Side-chain changes in a nanobody against a DUF2493 protein

The target was a DUF2493 domain-containing protein from Streptomyces.

Target sequence: MRVMVTGSRKWADEAAVYDALWTVHQEHGPFELVHGDCSTGADALAHLWWSIVGQKLGCTEQRWPAAWEAHGKAAGPMRNRRMVEAGADLVLAFPLPEGSGTQMTMELARAAGIKVREVKHG

Starting nanobody, numbered sequentially rather than by an antibody scheme: QVQLVESGGGMVQPGGSLRLSCAASGFTLRNQVMHWVRRAPGKGPEWVSTIIVRGDVTSYADSVEGRFTISRDNAKNTLYLQMNSLKPEDTALYYCAKVAITEEGVQFQYWGQGTQVTVSS

A model of the two together, with the target as the first chain:
């Protein structure tokens, strides 16, 4: 099972990310965690969860860093489209009101027929 | 104001036990992922253990698994680390910590002074 995380680079609620990932593990067992490898926000918290807990539960990780030097500001959106095109069984989304990148990725995922589970910021 | 106060450290012989405490104020531990981190002399921070909100799921560094137990008492708003079968390599300053997102990335925040554990004969 492939589970894609997408979310704001400003997402700070560690417990919300961990709870969402734990819930998927309870539902499906070991899964492949896929994310954009941002150094902050939801991606970073998902990576930390995998490092501390997920790996011991049999989860694997696939990172999709953006090619900022090659594509500048377009690198993030390009990486997000490529991740969705590669496919996933579920998207866990951690949007904040101020940003649009996560919403665009959610829209791309839905258009591709991928289930999207949105986590509300609290 | 948010504060974490670590206590329970001390000197102990190899094979001994200690229980560390981390008293929290200004926030509720029940709703937080909490970590123990240690700093040995001349070394950088080393993650020791984590307790997760849901299901009280716990995880440990390989070096302490089977010897240390993380727990919390939500009524006392206090985090614990029970340390058994202590070894000289466990000598360090121990902190309880939360994770924070900064412009520099994901980092452990240390809001207390830590508590010293010294294991020597």
């Amino acid at each position: 099972m492939r589970v894609m995380v997408t979310g704001s680079r400003k997402w700070a609620d560690e417990a919300a990310v961990y709870d969402a990932l734990w819930t998927v593990h309870q539902e499906h067992g070991p899964f492949e965690l896929v994310h954009g490898d941002c150094s902050t926000g939801a991606d970073a918290l998902a990576h930390l969860w995998w490092s501390i807990v997920g790996q011991k539960l049999g989860c694997t990780e696939q990172r999709w860093p953006a090619a900022w030097e090659a594509h500048g500001k377009a690198a993030g959106p390009m990486r997000n489209r490529r991740m969705v095109e590669a496919g996933a069984d579920l998207v866990l989304a951690f949007p904040l009101p101020e940003g649009s990148g996560t919403q665009m990725t959610m829209e791309l995922a839905r258009a591709a027929g991928i289930k999207v589970r949105e986590v509300k910021h609290g | 104001q948010v504060q974490l106060v670590e206590s329970g450290g001390g000197m102990v012989q190899p094979g001994g036990s200690l229980r560390l405490s981390c008293a929290a104020s200004g926030f509720t531990l029940r709703n937080q992922v909490m970590h123990w981190v240690r700093r040995a002399p001349g070394k950088g921070p080393e993650w020791v253990s984590t307790i997760i909100v849901r299901g009280d799921v716990t995880s440990y560094a390989d070096s302490v698994e089977g010897r240390f137990t993380i727990s919390r008492d939500n009524a006392k708003n206090t985090l614990y680390l029970q340390m058994n079968s202590l070894k000289p390599e466990d000598t360090a300053l121990y902190y309880c910590a939360k994770v924070a997102i900064t412009e520099e990335g994901v980092q452990f925040q240390y809001w207390g002074q830590g508590t010293q554990v010294t294991v020597s004969s």

Every structure and outcome described here was computed, and none was measured.

The first round made V99I in the binder's CDR3, where valine lay against target E14 and L48. Predicted affinity was lower, so the starting design remained the incumbent, the best design so far. Isoleucine touched the same residues, which suggested that its extra carbon crowded an already filled space.

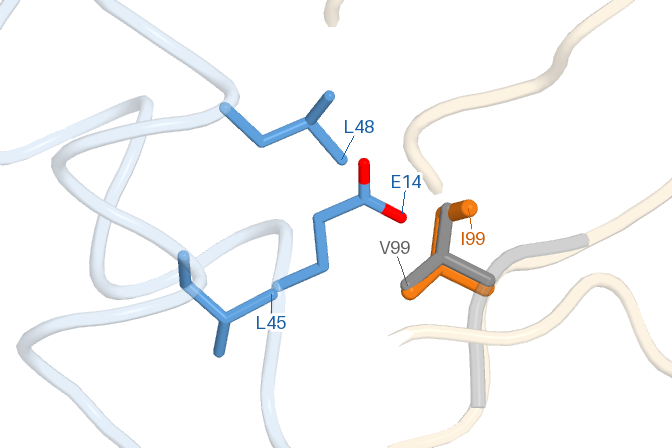
V99I is shown with target E14, L45 and L48, with the old side chain gray, the new one orange and target residues blue. These views use one predicted model apiece and draw its polar contacts as dashes; the description keeps to bonds found in a majority of the models.

R54G removed a CDR2 arginine that packed against target D19, formed a salt bridge with it and hydrogen-bonded to target T23. Predicted affinity was about the same, and the change was not kept. Glycine made no lasting contact, so arginine's interactions may barely have repaid the cost of ordering and desolvating its long side chain.

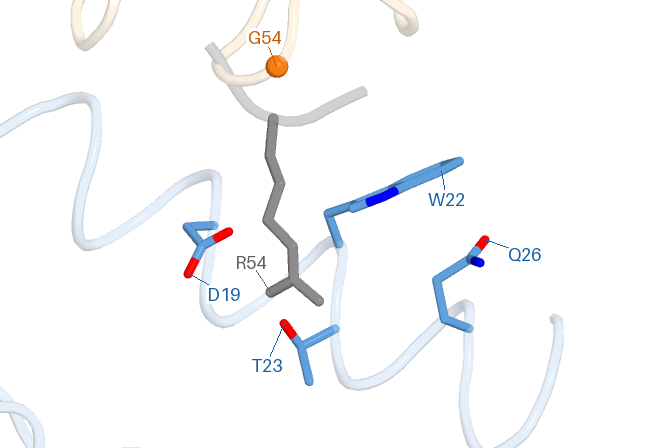
R54G is shown with target D19, W22, T23 and Q26.

In CDR1, N31D put a charge on a residue that only grazed target A15. With predicted affinity essentially unchanged, the incumbent stayed. Aspartate was just as peripheral, probably too far out for its charge to matter.

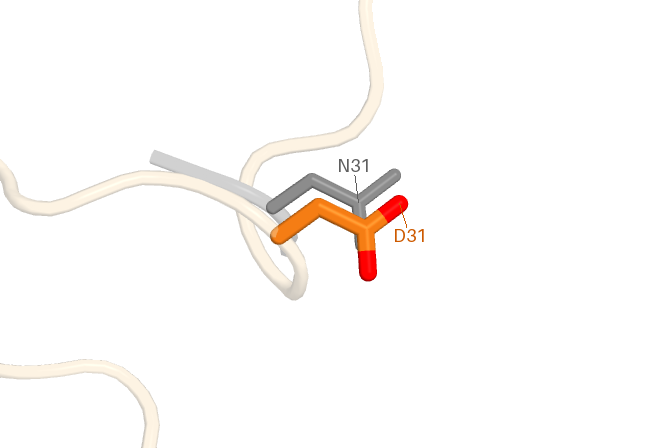
N31D is shown with no target residue near enough to draw.

I101L altered a CDR3 isoleucine that rested on target A12, T40 and L45. It left predicted affinity level and was set aside. Leucine lay against target K10 and A12, while binder V106 picked up target L45, apparently an even exchange.

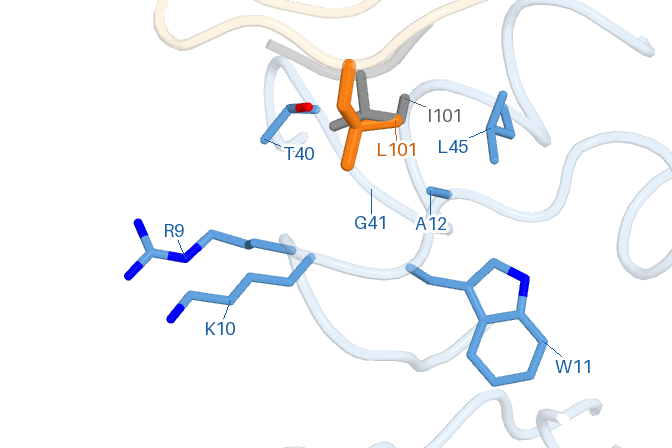
I101L is shown with target residues including K10, A12, T40 and L45.

V33Y enlarged a CDR1 valine seated against target E14, A15 and Y18. Predicted affinity was far lower, and valine stayed. Tyrosine hydrogen-bonded to target D19 but left target E14. Although contacts formed elsewhere, binder I52 lost target Y18, and binder R54 lost its packing on target D19 and its bond to target T23. The ring probably displaced the neighboring CDR2.

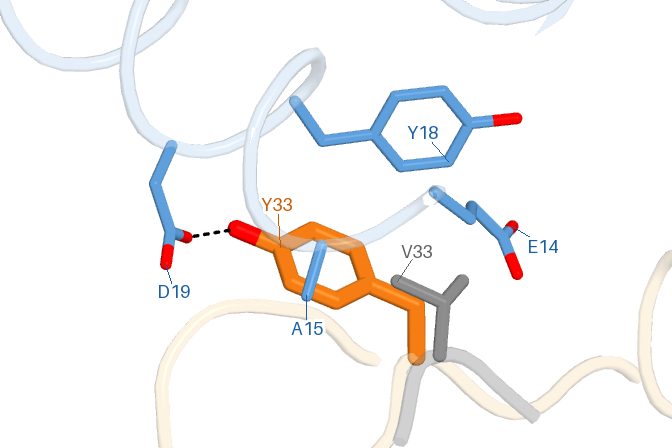
V33Y is shown with target E14, A15, Y18 and D19.

The next round, R54K, returned to the arginine that engaged target D19 and T23. Predicted affinity was higher, and the variant became the incumbent. Lysine kept the bond to target T23, packed against target D19 and W22, and traded the salt bridge for a backbone hydrogen bond to D19. Binder I52 also reached target W22, and binder V53 reached target D19. Since glycine had been neutral here, the gain plausibly came from a closer fit of the loop around the slimmer lysine.

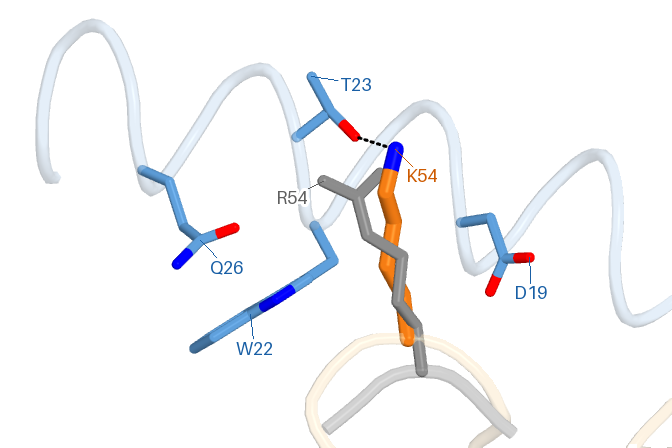
R54K is shown with target D19, W22, T23 and Q26.

G55Y placed a ring on the adjacent CDR2 glycine, which had only brushed target W22. This gave higher predicted affinity and was carried forward with R54K. Tyrosine packed against target D19 and W22 and hydrogen-bonded to D19. Binder K54 formed a salt bridge with that aspartate, although some contacts from the previous round disappeared. A ring bearing a hydroxyl seemed well suited to this mixed aromatic and acidic surface.

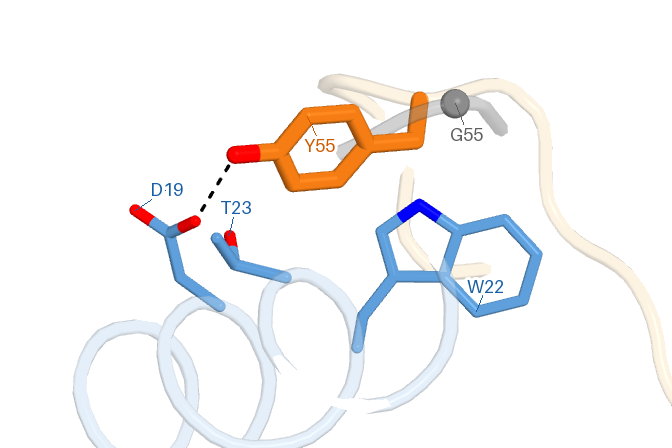
G55Y is shown with target D19, W22 and T23.

I101T introduced a smaller, polar residue where isoleucine met target A12, T40 and L45. Predicted affinity hardly moved, and isoleucine was retained. Threonine touched only target T40, and binder V106 again took up target L45, perhaps offsetting the lost packing.

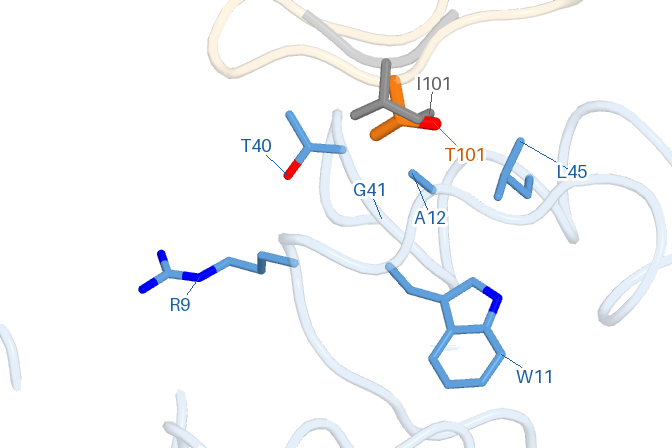
I101T is shown with target residues including A12, T40 and L45.

V33Y was then tried on the R54K/G55Y incumbent, whose valine still touched target E14, A15 and Y18. Once more predicted affinity was far lower, and the change was dropped. Tyrosine packed against target Y18 and bonded to its backbone, but binder I52 lost Y18 and binder Y55 lost target D19. Disruption of CDR2 in both backgrounds pointed to a lack of room for the ring.

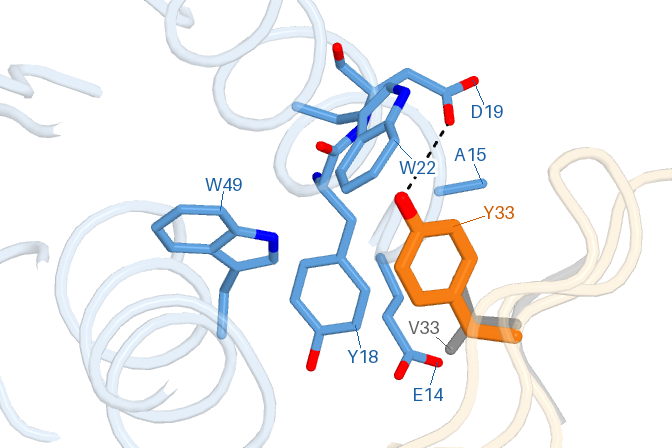
V33Y is shown with target residues including E14, A15, Y18 and D19.

V99F brought an aromatic side chain to the CDR3 site against target E14 and L48. The variant had lower predicted affinity and was discarded. Phenylalanine kept those contacts and added target I52, while binder V106 gained target L48. Lost contacts therefore did not explain the result; as with isoleucine, excess bulk was the likely cost.

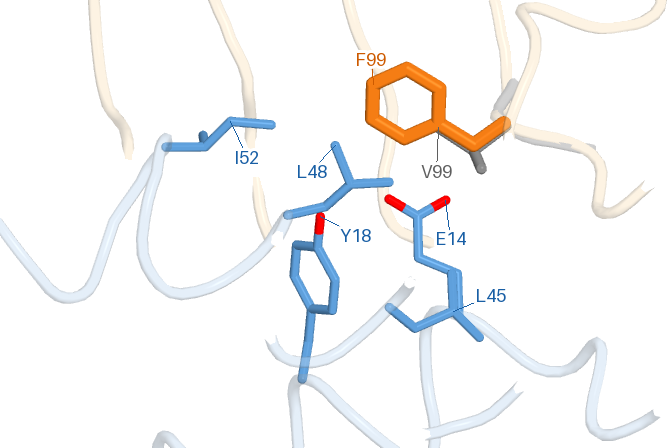
V99F is shown with target E14, Y18, L45, L48 and I52.

E103Y replaced a CDR3 glutamate that scarcely reached target T40. No appreciable difference in predicted affinity followed, and the incumbent stood. Tyrosine found no stable partner, suggesting that neither side chain contributed much.

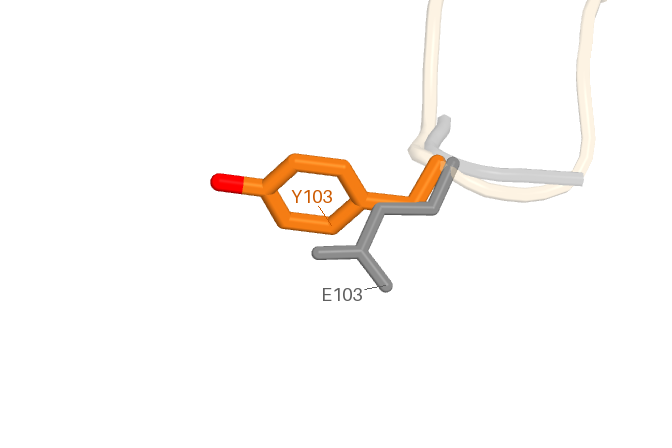
E103Y is shown with no target residue near enough to draw.

Y55N exchanged the CDR2 tyrosine that lay on target D19 and W22 and hydrogen-bonded to D19. Predicted affinity came out lower, so tyrosine stayed. Asparagine still touched target W22 but no longer engaged D19, against which binder K54 now packed. Like glycine, it was probably too small to serve both target residues.

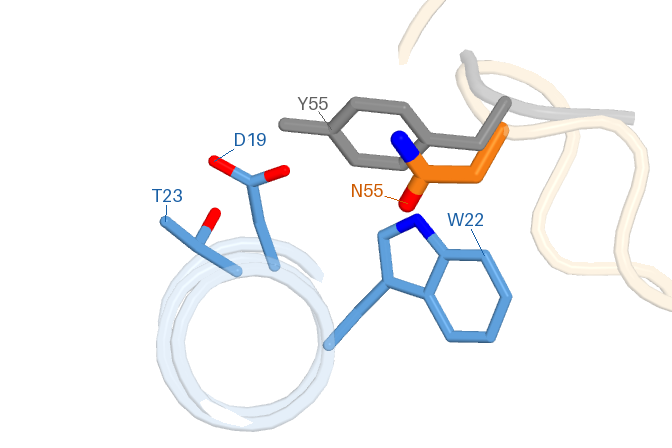
Y55N is shown with target D19, W22 and T23.

G105Y changed a CDR3 glycine in glancing contact with target S39 and T40. Predicted affinity was higher, and the change joined R54K/G55Y in the incumbent. The backbones of binder Y105 and T102 now hydrogen-bonded to target T40, and that of binder E103 to target R9. Binder I101 gave up target L45 and gained target K10. Because the new bonds came from the main chain, replacing a flexible glycine may have favored a CDR3 shape that matched the target's loops.

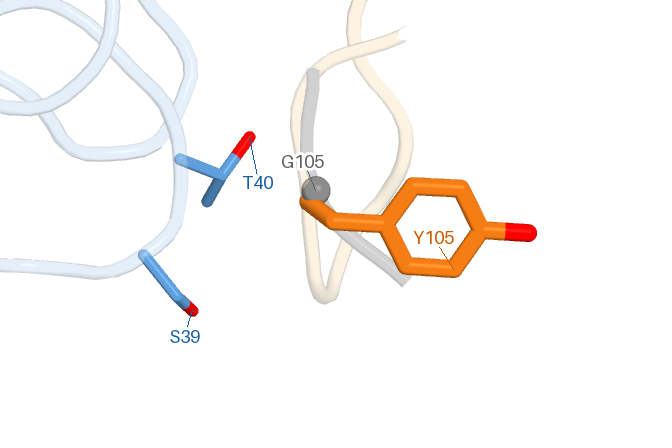
G105Y is shown with target S39 and T40.

E104Q neutralized a CDR3 glutamate whose backbone hydrogen-bonded to target S39. Predicted affinity held steady, and the change was not adopted. Glutamine made the same bond, so the charge appeared dispensable.

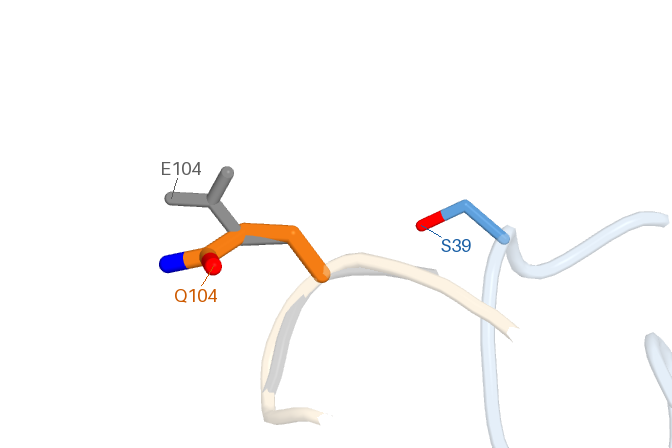
E104Q is shown with target S39.

Y105A cut back to a methyl group the CDR3 tyrosine whose backbone bonded to target T40. The variant roughly matched the incumbent in predicted affinity and did not replace it. Alanine preserved the bond, implying that the earlier gain owed more to replacing glycine than to adding a ring.

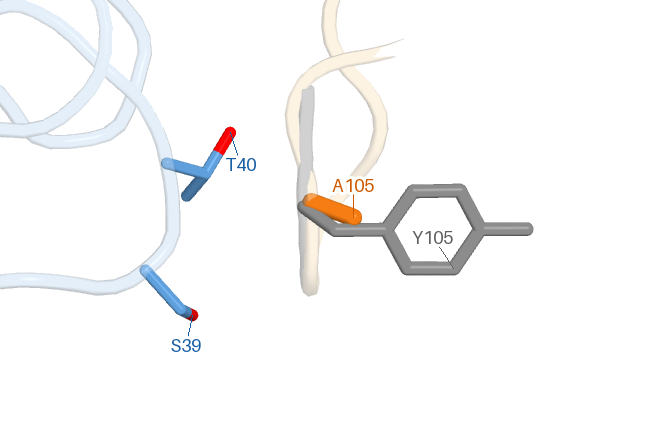
Y105A is shown with target S39 and T40.

H35K substituted lysine for the CDR1 histidine that hydrogen-bonded to target E14. Predicted affinity was far lower, and histidine was kept. The variant could not be placed reliably on the target, so no contacts were available to explain the loss. Possibly the site required histidine's compact shape and bonding geometry, which a flexible, charged lysine could not supply even beside a glutamate.

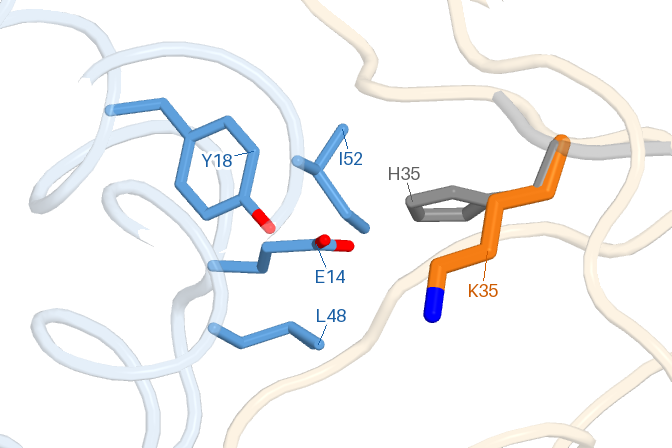
H35K is shown laid onto the incumbent's pose, with target E14, Y18, L48 and I52.

E104L put a hydrophobic residue at the CDR3 position whose backbone met target S39. Predicted affinity was much as before, and glutamate remained. The bond persisted with leucine, as it had with glutamine, consistent with a contact indifferent to the side chain.

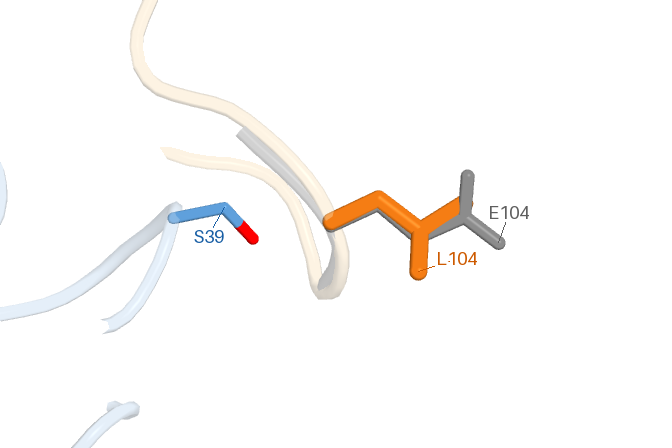
E104L is shown with target S39.

I101H replaced the CDR3 isoleucine, which by then rested on target K10 and A12. The result was lower predicted affinity, and the incumbent was retained. Histidine touched target A12 and hydrogen-bonded to the backbone of target W11, but binder T102, E103 and Y105 lost their backbone bonds to the target. Its rigid polar ring probably pulled the loop out of register. Leucine and threonine had been tolerated, though in designs that did not yet have those bonds.

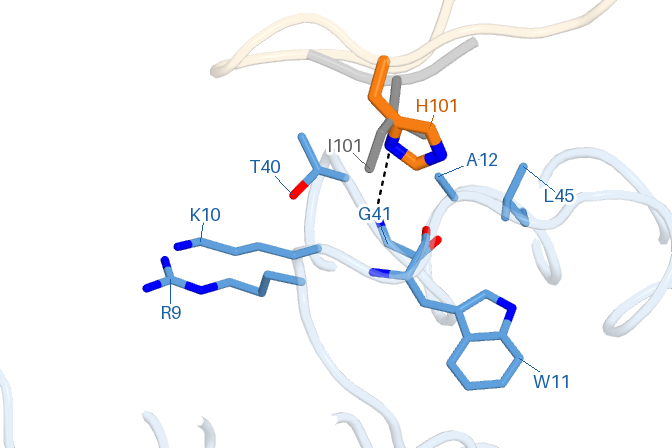
I101H is shown with target residues including R9, K10, W11, A12 and T40.

The best design of the series was R54K/G55Y/G105Y. Its predicted affinity was far higher than that of the starting nanobody, and its interface was modelled with confidence.

Final sequence: QVQLVESGGGMVQPGGSLRLSCAASGFTLRNQVMHWVRRAPGKGPEWVSTIIVKYDVTSYADSVEGRFTISRDNAKNTLYLQMNSLKPEDTALYYCAKVAITEEYVQFQYWGQGTQVTVSS

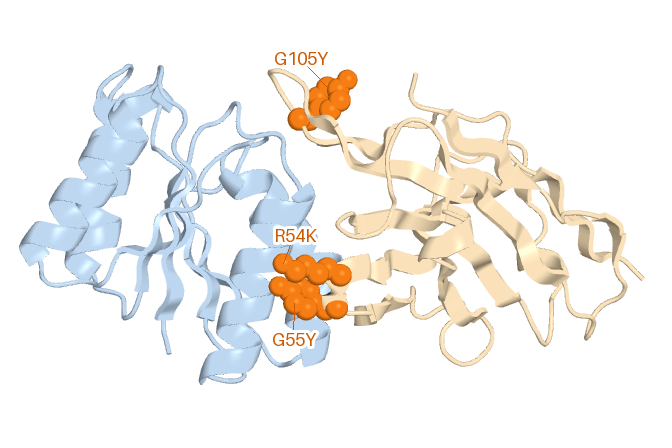
The final complex is shown with the target pale blue, the binder pale orange and the side chains of R54K/G55Y/G105Y as orange spheres.

Against the target's helices, the predictions favored compact binder residues: V33 on target E14, A15 and Y18, V99 on target E14 and L48, and H35 hydrogen-bonded to target E14. In CDR2 they favored lysine at 54, paired with target D19, and tyrosine at 55, spanning target D19 and W22. Binder W47, T50 and S59 on target I52, and binder Y60 and E65 on target K56, also formed part of the modelled interface but were never varied.

Along the target's loops, the predictions favored a CDR3 whose backbone at 102 to 105 could bond to target R9, S39 and T40. Tyrosine or alanine served at binder position 105 and isoleucine suited 101, while the side chains tried at 31, 103 and 104 made little difference. The binder residues to avoid were tyrosine at 33 and lysine at 35 above all, followed by isoleucine or phenylalanine at 99, histidine at 101, glycine or asparagine at 55, and glycine at 105. At both 33 and 101, a new hydrogen bond came with lower predicted affinity when neighboring residues lost their own contacts.